Scientist: The target is a winged helix DNA-binding protein from Alphaproteobacteria, possibly just one domain. The binder is a 66-residue miniprotein.

Target sequence: MSGEPLKKAQESAAESPRALRDLIGYHLKRASAWDLHNANAALEAAGVRTVPMSVLLTITEKPGISSAEICRILRMQRANIVPVLAELEARGLFLREADPDDNRIQRLFPTAKGREEAQRMLGLISAHEERMLAGLTMAERDELRRMLAIIWREDGEG

Starting binder: MMTRDEKSNLVVRLRFKGYSKPEVRAILRELNGDDVEEAVEEGLELTDNPYFEAIVERNQRRRRRR

Folding the sequences together gives this model.
């Protein structure tokens, strides 16, 4: 048994990037990190924070959703959504109403102002995505979307 | 006199409670006169969604049992 910890570390550093770059998963991780970083930068430049945006988008896409359901979808802790909802409500972006079958459940609905703001936020994301994908044709983007959906299986049957 | 935003918000709340689209229009007209269609259509568009419609159907059945 030779003492090769230093040599092995040096070889791993020198070779591991090439060995990893042959894996599709390596590129998926790097593309995802690039997307997230630049999307966040675009949103920040427009004064949009990601978590409030995601909450608002969820409300606009599922009118009547509860805060518990939002937390499950977005993988948020229940305590962490409270200040986010307070901010959005103070801006008039959604309404709340108690569920008639269980008044402990608050149902959340978009306002017209909330939908307008959601559309603005989605426009920022769409503009970022266009910049990121500018090197791909529309056919390539469609095929990429189809292939990625197969991998994570959200609608691998459609 | 309600603002347009208040009218569209009322549309959303009434639909959630189980009122049909014709009932919502009638209520809005009773409260605000005939010039309500833009606000009604806005409120209906905000909630044009299968998730919301399932809630409305549940609430319509409960309301009608009364």
């Amino acid at each position: 048994m030779s003492g090769e910890p230093l040599k092995k570390a040096q070889e791993s550093a020198a070779e591991s990037p090439r060995a990893l770059r042959d894996l599709i998963g390596y590129h998926l991780k790097r593309a995802s990190a690039w997307d997230l970083h630049n999307a966040n930068a675009a949103l920040e430049a427009a004064g949009v924070r990601t978590v409030p945006m995601s909450v608002l988008l969820t409300i606009t896409e599922k009118p009547g959703i509860s805060s518990a359901e939002i937390c499950r979808i977005l993988r948020m802790q229940r305590a962490n959504i409270v200040p986010v909802l307070a901010e959005l409500e103070a801006r008039g972006l959604f309404l709340r109403e108690a569920d008639p079958d269980d008044n402990r459940i608050q149902r959340l609905f978009p306002t017209a102002k909330g939908r307008e703001e959601a559309q603005r936020m989605l426009g920022l994301i769409s503009a970022h995505e266009e910049r990121m994908l500018a090197g791909l044709t529309m056919a390539e983007r469609d095929e990429l979307r189809r292939m990625l959906a197969i991998i994570w299986r959200e609608d691998g049957e459609g | 006199m309600m603002t347009r935003d208040e009218k569209s918000n009322l549309v959303v709340r009434l639909r959630f409670k189980g009122y049909s689209k014709p009932e919502v229009r009638a209520i809005l007209r009773e409260l605000n006169g005939d010039d309500v269609e833009e606000a009604v259509e806005e409120g209906l568009e905000l909630t044009d969604n299968p998730y919301f419609e399932a809630i409305v159907e549940r609430n319509q059945r409960r309301r009608r049992r009364r």

Where do they meet?

Colleague: At the target's strands around Leu95, Glu97 and Phe109, the loops bearing Pro63 and Pro100, and the helix carrying Ala112 and Arg115. All structures and outcomes here are computed predictions about that interface, not measurements. Changes are always in the binder; the residues they touch are the target's.

Scientist: Arg13, in the binder's first helix, rests on Leu95 and forms a salt bridge with Glu97. What does Arg13Trp do?

Colleague: Predicted affinity is far lower, and no reliable binding arrangement emerges. A bulky, neutral ring cannot replace that charge pairing, which probably matters.

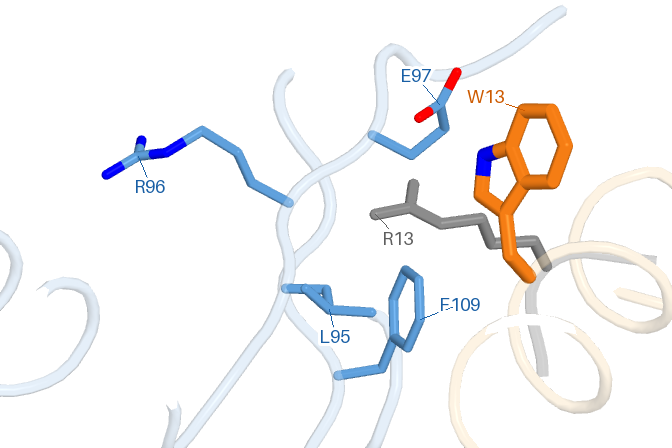
Arg13Trp near the target's Leu95, Glu97 and Phe109, with the old side chain gray, the new one orange and target residues blue. In every panel, a dashed line is a polar contact in that particular model; the text counts only contacts that most of the models share.

Scientist: Asp5, in the same helix, only grazes Ala112. What about Asp5Trp?

Colleague: It underperforms in silico. Tryptophan lies against Ala112 and Lys113, so added contact alone isn't enough; the ring may fit this edge awkwardly.

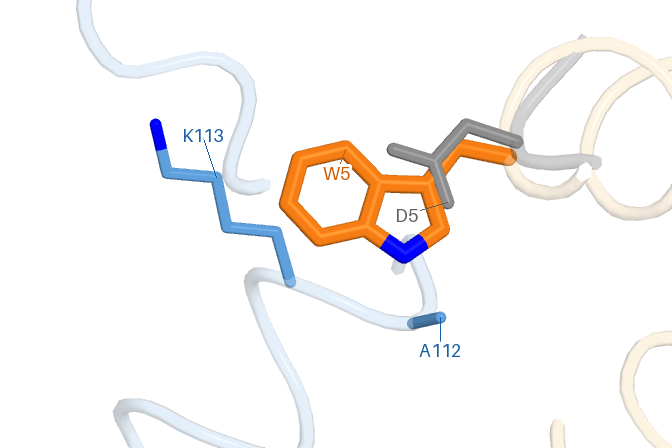
Asp5Trp beside the target's Ala112 and Lys113.

Scientist: Asn9 also leans on Leu95. Suppose Asn9Asp comes with Arg13Lys?

Colleague: The modelled interaction gets much weaker, with no dependable placement. Aspartate brings charge beside a hydrophobic residue, and lysine lacks arginine's reach and broad hydrogen-bonding tip. Either could be responsible.

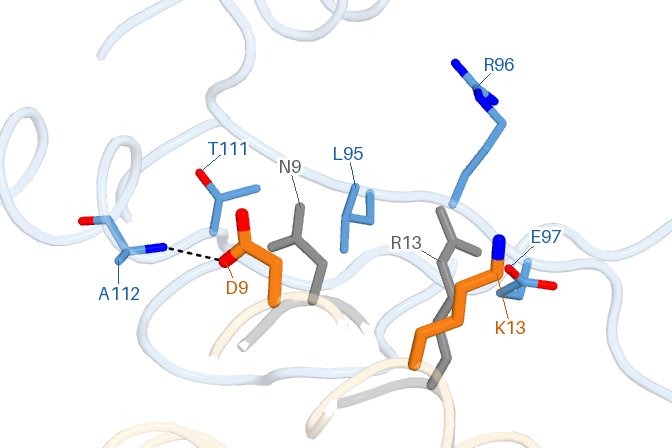
Asn9Asp and Arg13Lys near the target's Leu95, Arg96 and Glu97.

Scientist: In the fourth helix, Arg58 pairs with Asp99 and Asp101 but sits near the positive Arg107, while Asn59 brushes Pro100. How do Arg58Asp and Asn59Met fare?

Colleague: Predicted affinity is about unchanged, so neither is kept. Asp58 has no lasting partner, Met59 meets Pro100, and the binder's Tyr51 and Arg62 lose some packing. Gains and losses may cancel.

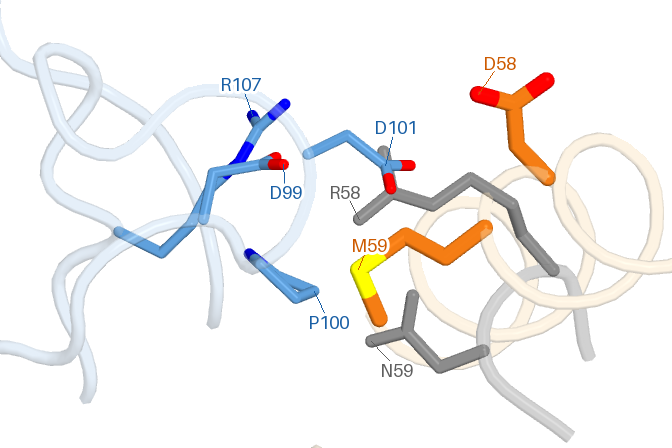
Arg58Asp and Asn59Met by the target's Asp99, Pro100, Asp101 and Arg107.

Scientist: Leu31, in the second helix, has no regular target contact. Asn49, in a loop, touches Pro63 and hydrogen-bonds to Glu61's backbone. And with Leu31Gln and Asn49Thr?

Colleague: That is a better predicted binder and becomes the current lead. Gln31 stays off the interface; Thr49 keeps Pro63 but loses the hydrogen bond. The contacts don't explain the gain.

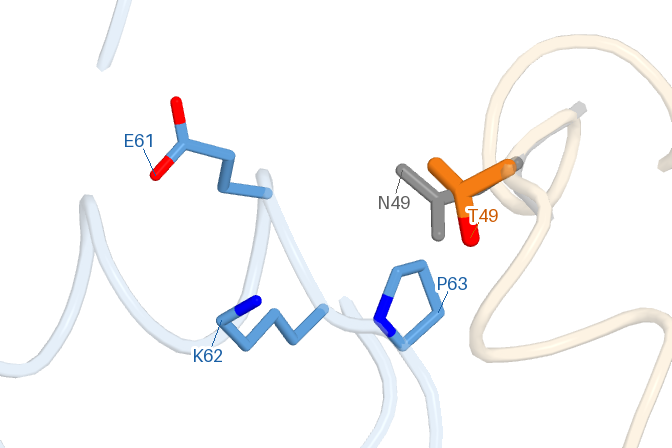
Asn49Thr beside the target's Glu61, Lys62 and Pro63.

Scientist: Leu46, in the third helix, nestles against Thr111, Ala112 and Arg115. Tyr51 covers Lys62 through Ile65 and hydrogen-bonds to Glu69. What follows from Leu46Gln with Tyr51Ala?

Colleague: The design badly underperforms in silico, and its position is uncertain. Making one packing residue polar while truncating another plausibly weakens both patches.

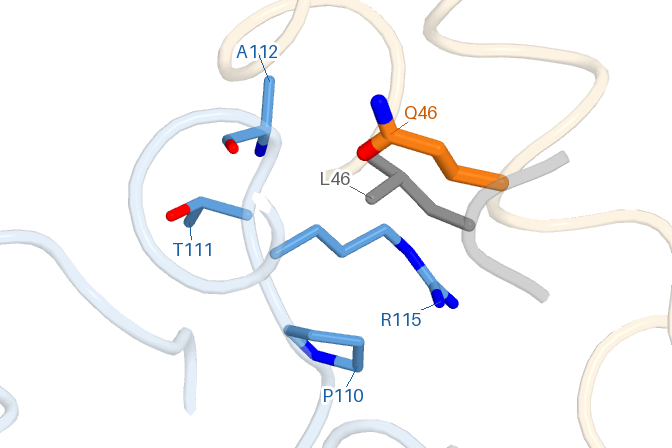
Leu46Gln near the target's Thr111, Ala112 and Arg115.

Scientist: In the current lead, Arg13 also hydrogen-bonds to Arg96's backbone. How about Arg13His with Leu46Ala, at that same helical patch?

Colleague: Predicted affinity falls sharply, leaving no trustworthy complex. Histidine is short and mostly neutral, and alanine fills little of leucine's space; their shares can't be separated.

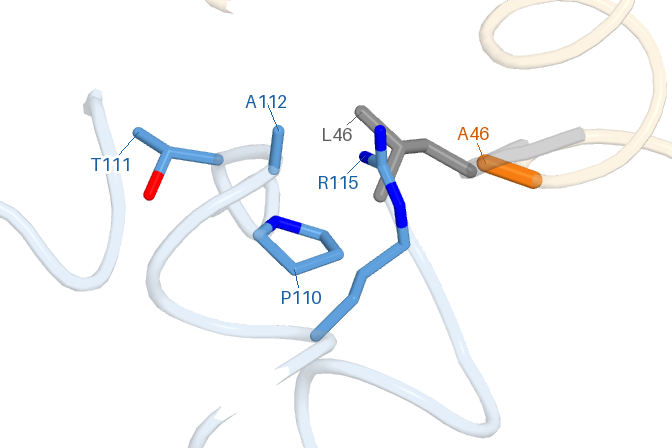
Leu46Ala near the target's Thr111, Ala112 and Arg115.

Scientist: Val12, in the first helix, contacts Phe109, and Thr47, in the third, contacts Pro63. What do Val12Ile and Thr47Val give?

Colleague: The modelled interaction gets stronger, and both join the current lead. The partners stay the same. Isoleucine adds carbon and valine swaps a hydroxyl for a methyl, probably suiting these nonpolar rings, though neither earns the credit alone.

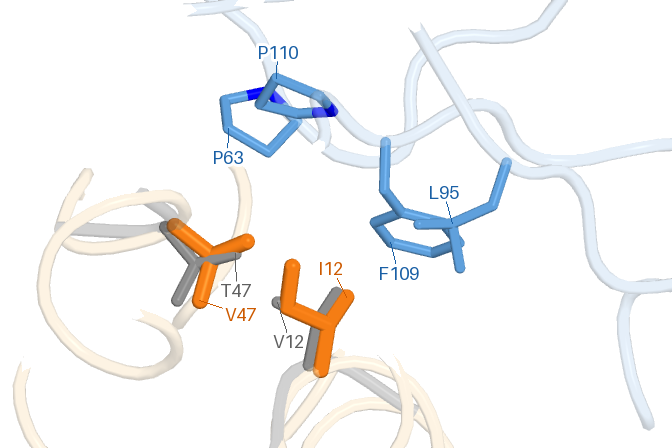
Val12Ile and Thr47Val with the target's Pro63, Leu95 and Phe109.

Scientist: With Val47 now against Pro63, what does Val47Asn do?

Colleague: It makes a much poorer predicted binder. Asn47 hydrogen-bonds to Arg115 instead, while the binder's Glu42, Glu45 and Leu46 lose their respective contacts with Ala112, Arg115 and Thr111. The polar amide seems to unsettle this helix's fit.

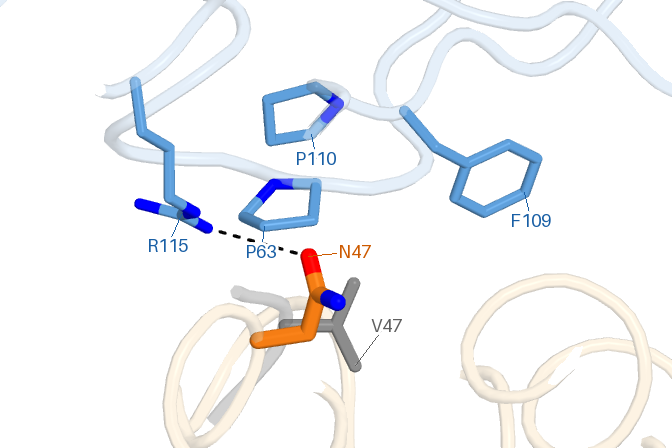
Val47Asn near the target's Pro63, Phe109 and Arg115.

Scientist: Val47 and Thr49 both touch Pro63. What if they revert, through Val47Thr and Thr49Asn?

Colleague: Predicted affinity is lower. Asn49 regains the Glu61 hydrogen bond, but Thr47 hardly reaches Pro63. Nonpolar coverage of that proline may be worth more than the bond.

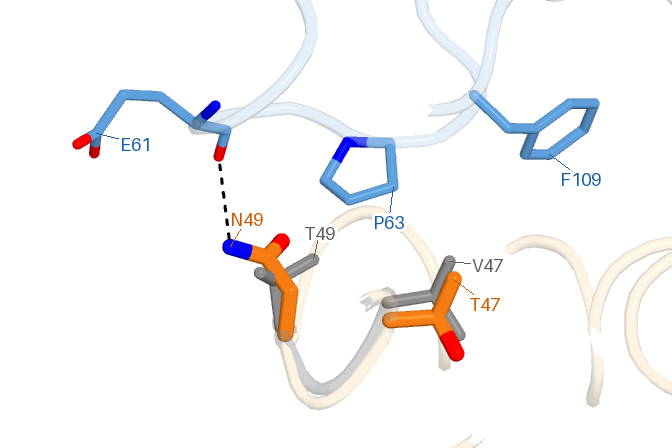
Val47Thr and Thr49Asn by the target's Glu61 and Pro63.

Scientist: Consider Val47Gln, again at Pro63, with Arg58Leu, at the target's Asp99 and Asp101.

Colleague: The modelled interaction weakens greatly, with no convincing docking. Since an earlier design tolerates losing Arg58, suspicion falls on the polar residue at 47, though leucine could contribute.

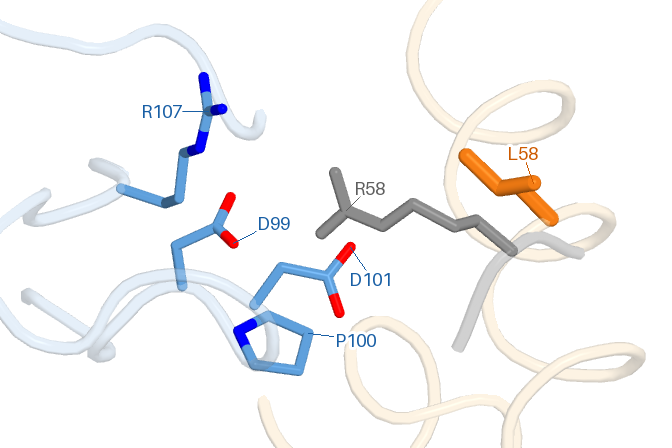
Arg58Leu near the target's Asp99, Asp101 and Arg107.

Scientist: Glu42, in the third helix, lies against Ala112. And Glu42Leu?

Colleague: It outperforms the current lead in silico and replaces it. Leucine touches the same alanine, whose methyl group likely suits a hydrocarbon neighbour better than a charged one.

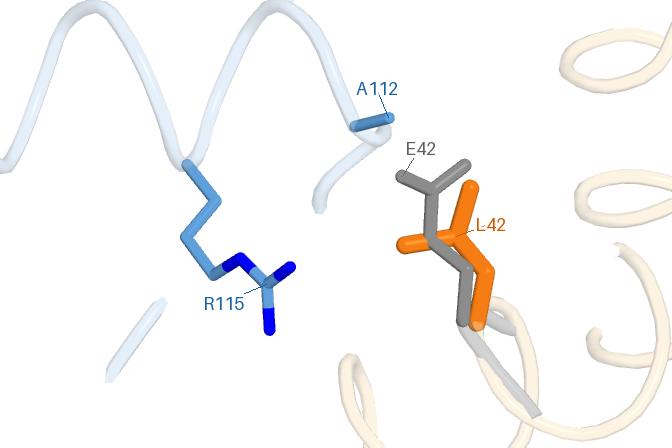
Glu42Leu beside the target's Ala112 and Arg115.

Scientist: Ile12 now spans Leu95 and Phe109, and Tyr51 still covers the Pro63 loop. What happens with Ile12Lys and Tyr51Ile?

Colleague: Predicted affinity is much lower, and the binder finds no reliable seat. Lysine would put charge into a hydrophobic patch, while isoleucine may be too short to cover the loop.

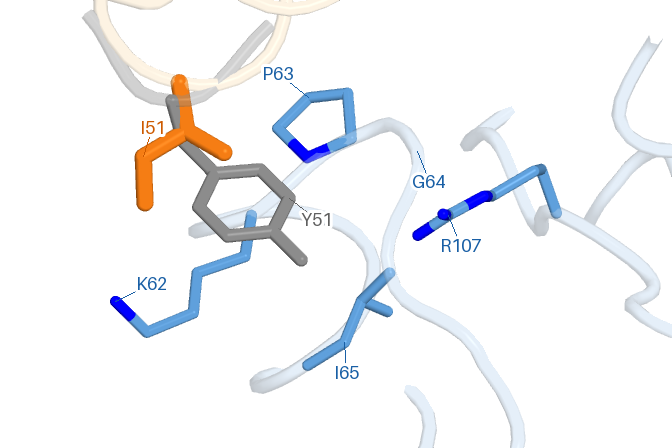
Tyr51Ile, overlaid on the earlier design's pose, by the target's Lys62, Pro63, Gly64 and Ile65.

Scientist: Lys17, in the first helix, forms a salt bridge with Glu97; Arg64, in the fourth, has no consistent partner. How do Lys17Arg and Arg64Ala compare?

Colleague: They perform about level with the current lead in silico, and aren't adopted. Arg17 preserves the bridge and Ala64 stays clear, so either positive side chain seems adequate at 17.

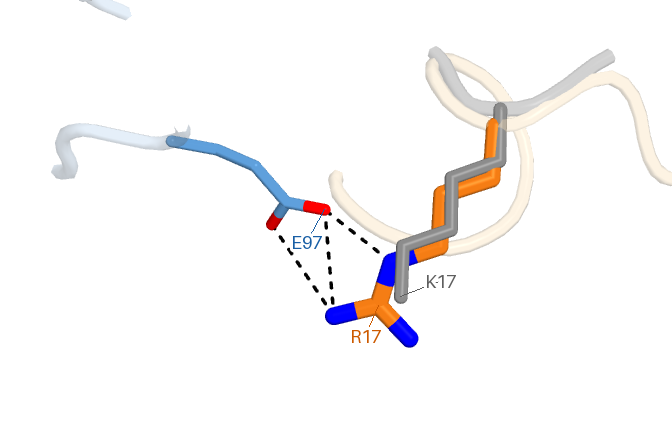
Lys17Arg with the target's Glu97.

Scientist: Return to Arg13, on the target's strand, and Leu46, against its helix. What about Arg13His with Leu46Asp?

Colleague: This is a far poorer predicted binder, with no credible bound arrangement. Aspartate might pair with Arg115 in principle, but probably sacrifices leucine's packing, and histidine again removes arginine's reach.

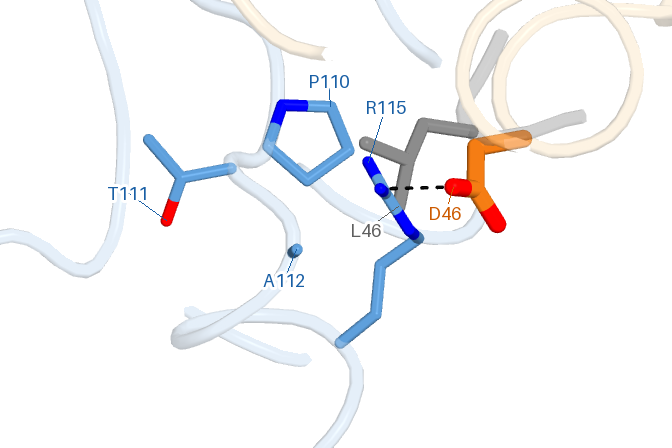
Leu46Asp near the target's Thr111, Ala112 and Arg115.

Scientist: Take Asp5Glu, where aspartate skims Ala112, with Tyr51Arg, where tyrosine lies along Lys62 through Ile65.

Colleague: The modelled interaction barely changes, so the current lead stands. Glu5 meets Ala112 and hydrogen-bonds to Lys113's backbone. Arg51 retains Lys62 and forms a salt bridge with Glu69, but approaches the like-charged Arg107. New polar contacts may offset the lost loop packing.

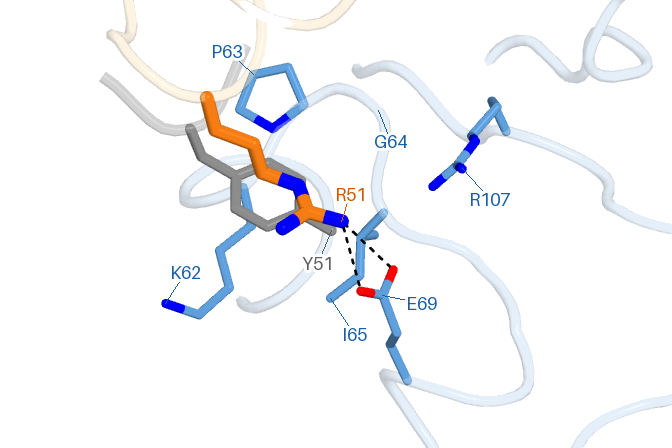
Tyr51Arg among the target's Lys62, Pro63, Glu69 and Arg107.

Scientist: Which design is best overall?

Colleague: The one carrying Val12Ile, Leu31Gln, Glu42Leu, Thr47Val and Asn49Thr. Its predicted affinity is far higher than the start's, and its interface is modelled with confidence.

Its sequence: MMTRDEKSNLVIRLRFKGYSKPEVRAILREQNGDDVEEAVELGLELVDTPYFEAIVERNQRRRRRR

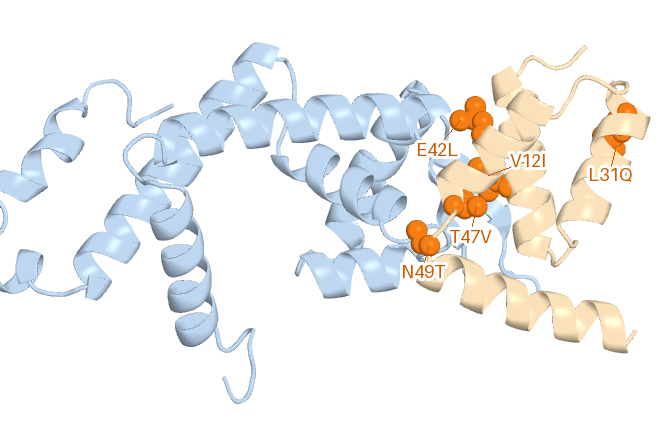
The final complex, with the target pale blue, the binder pale orange and side chains differing from the start as orange spheres.

Scientist: So what does this target want?

Colleague: The predictions favor nonpolar binder residues on its nonpolar patches: Ile12 on Leu95 and Phe109, Leu42 and Leu46 around Ala112, and Val47 on Pro63, with Thr49 alongside. Phe16 and Phe52, never varied, also cover Phe109. Position 51 seems to need a long side chain, tyrosine or arginine.

Among charged residues, they favor Arg13 and a positive residue at 17 facing Glu97. Glu45 pairs with Arg115, and Arg58 and Arg62 with the acidic loop, though Arg58 appears replaceable.

The clearest things to avoid are tryptophan at 5 or 13 and asparagine at 47. Paired changes also argue against shortening 13 or 51, charging 9 or 12, and making 46 small or polar. An extra hydrogen bond seems poor compensation for disturbed packing.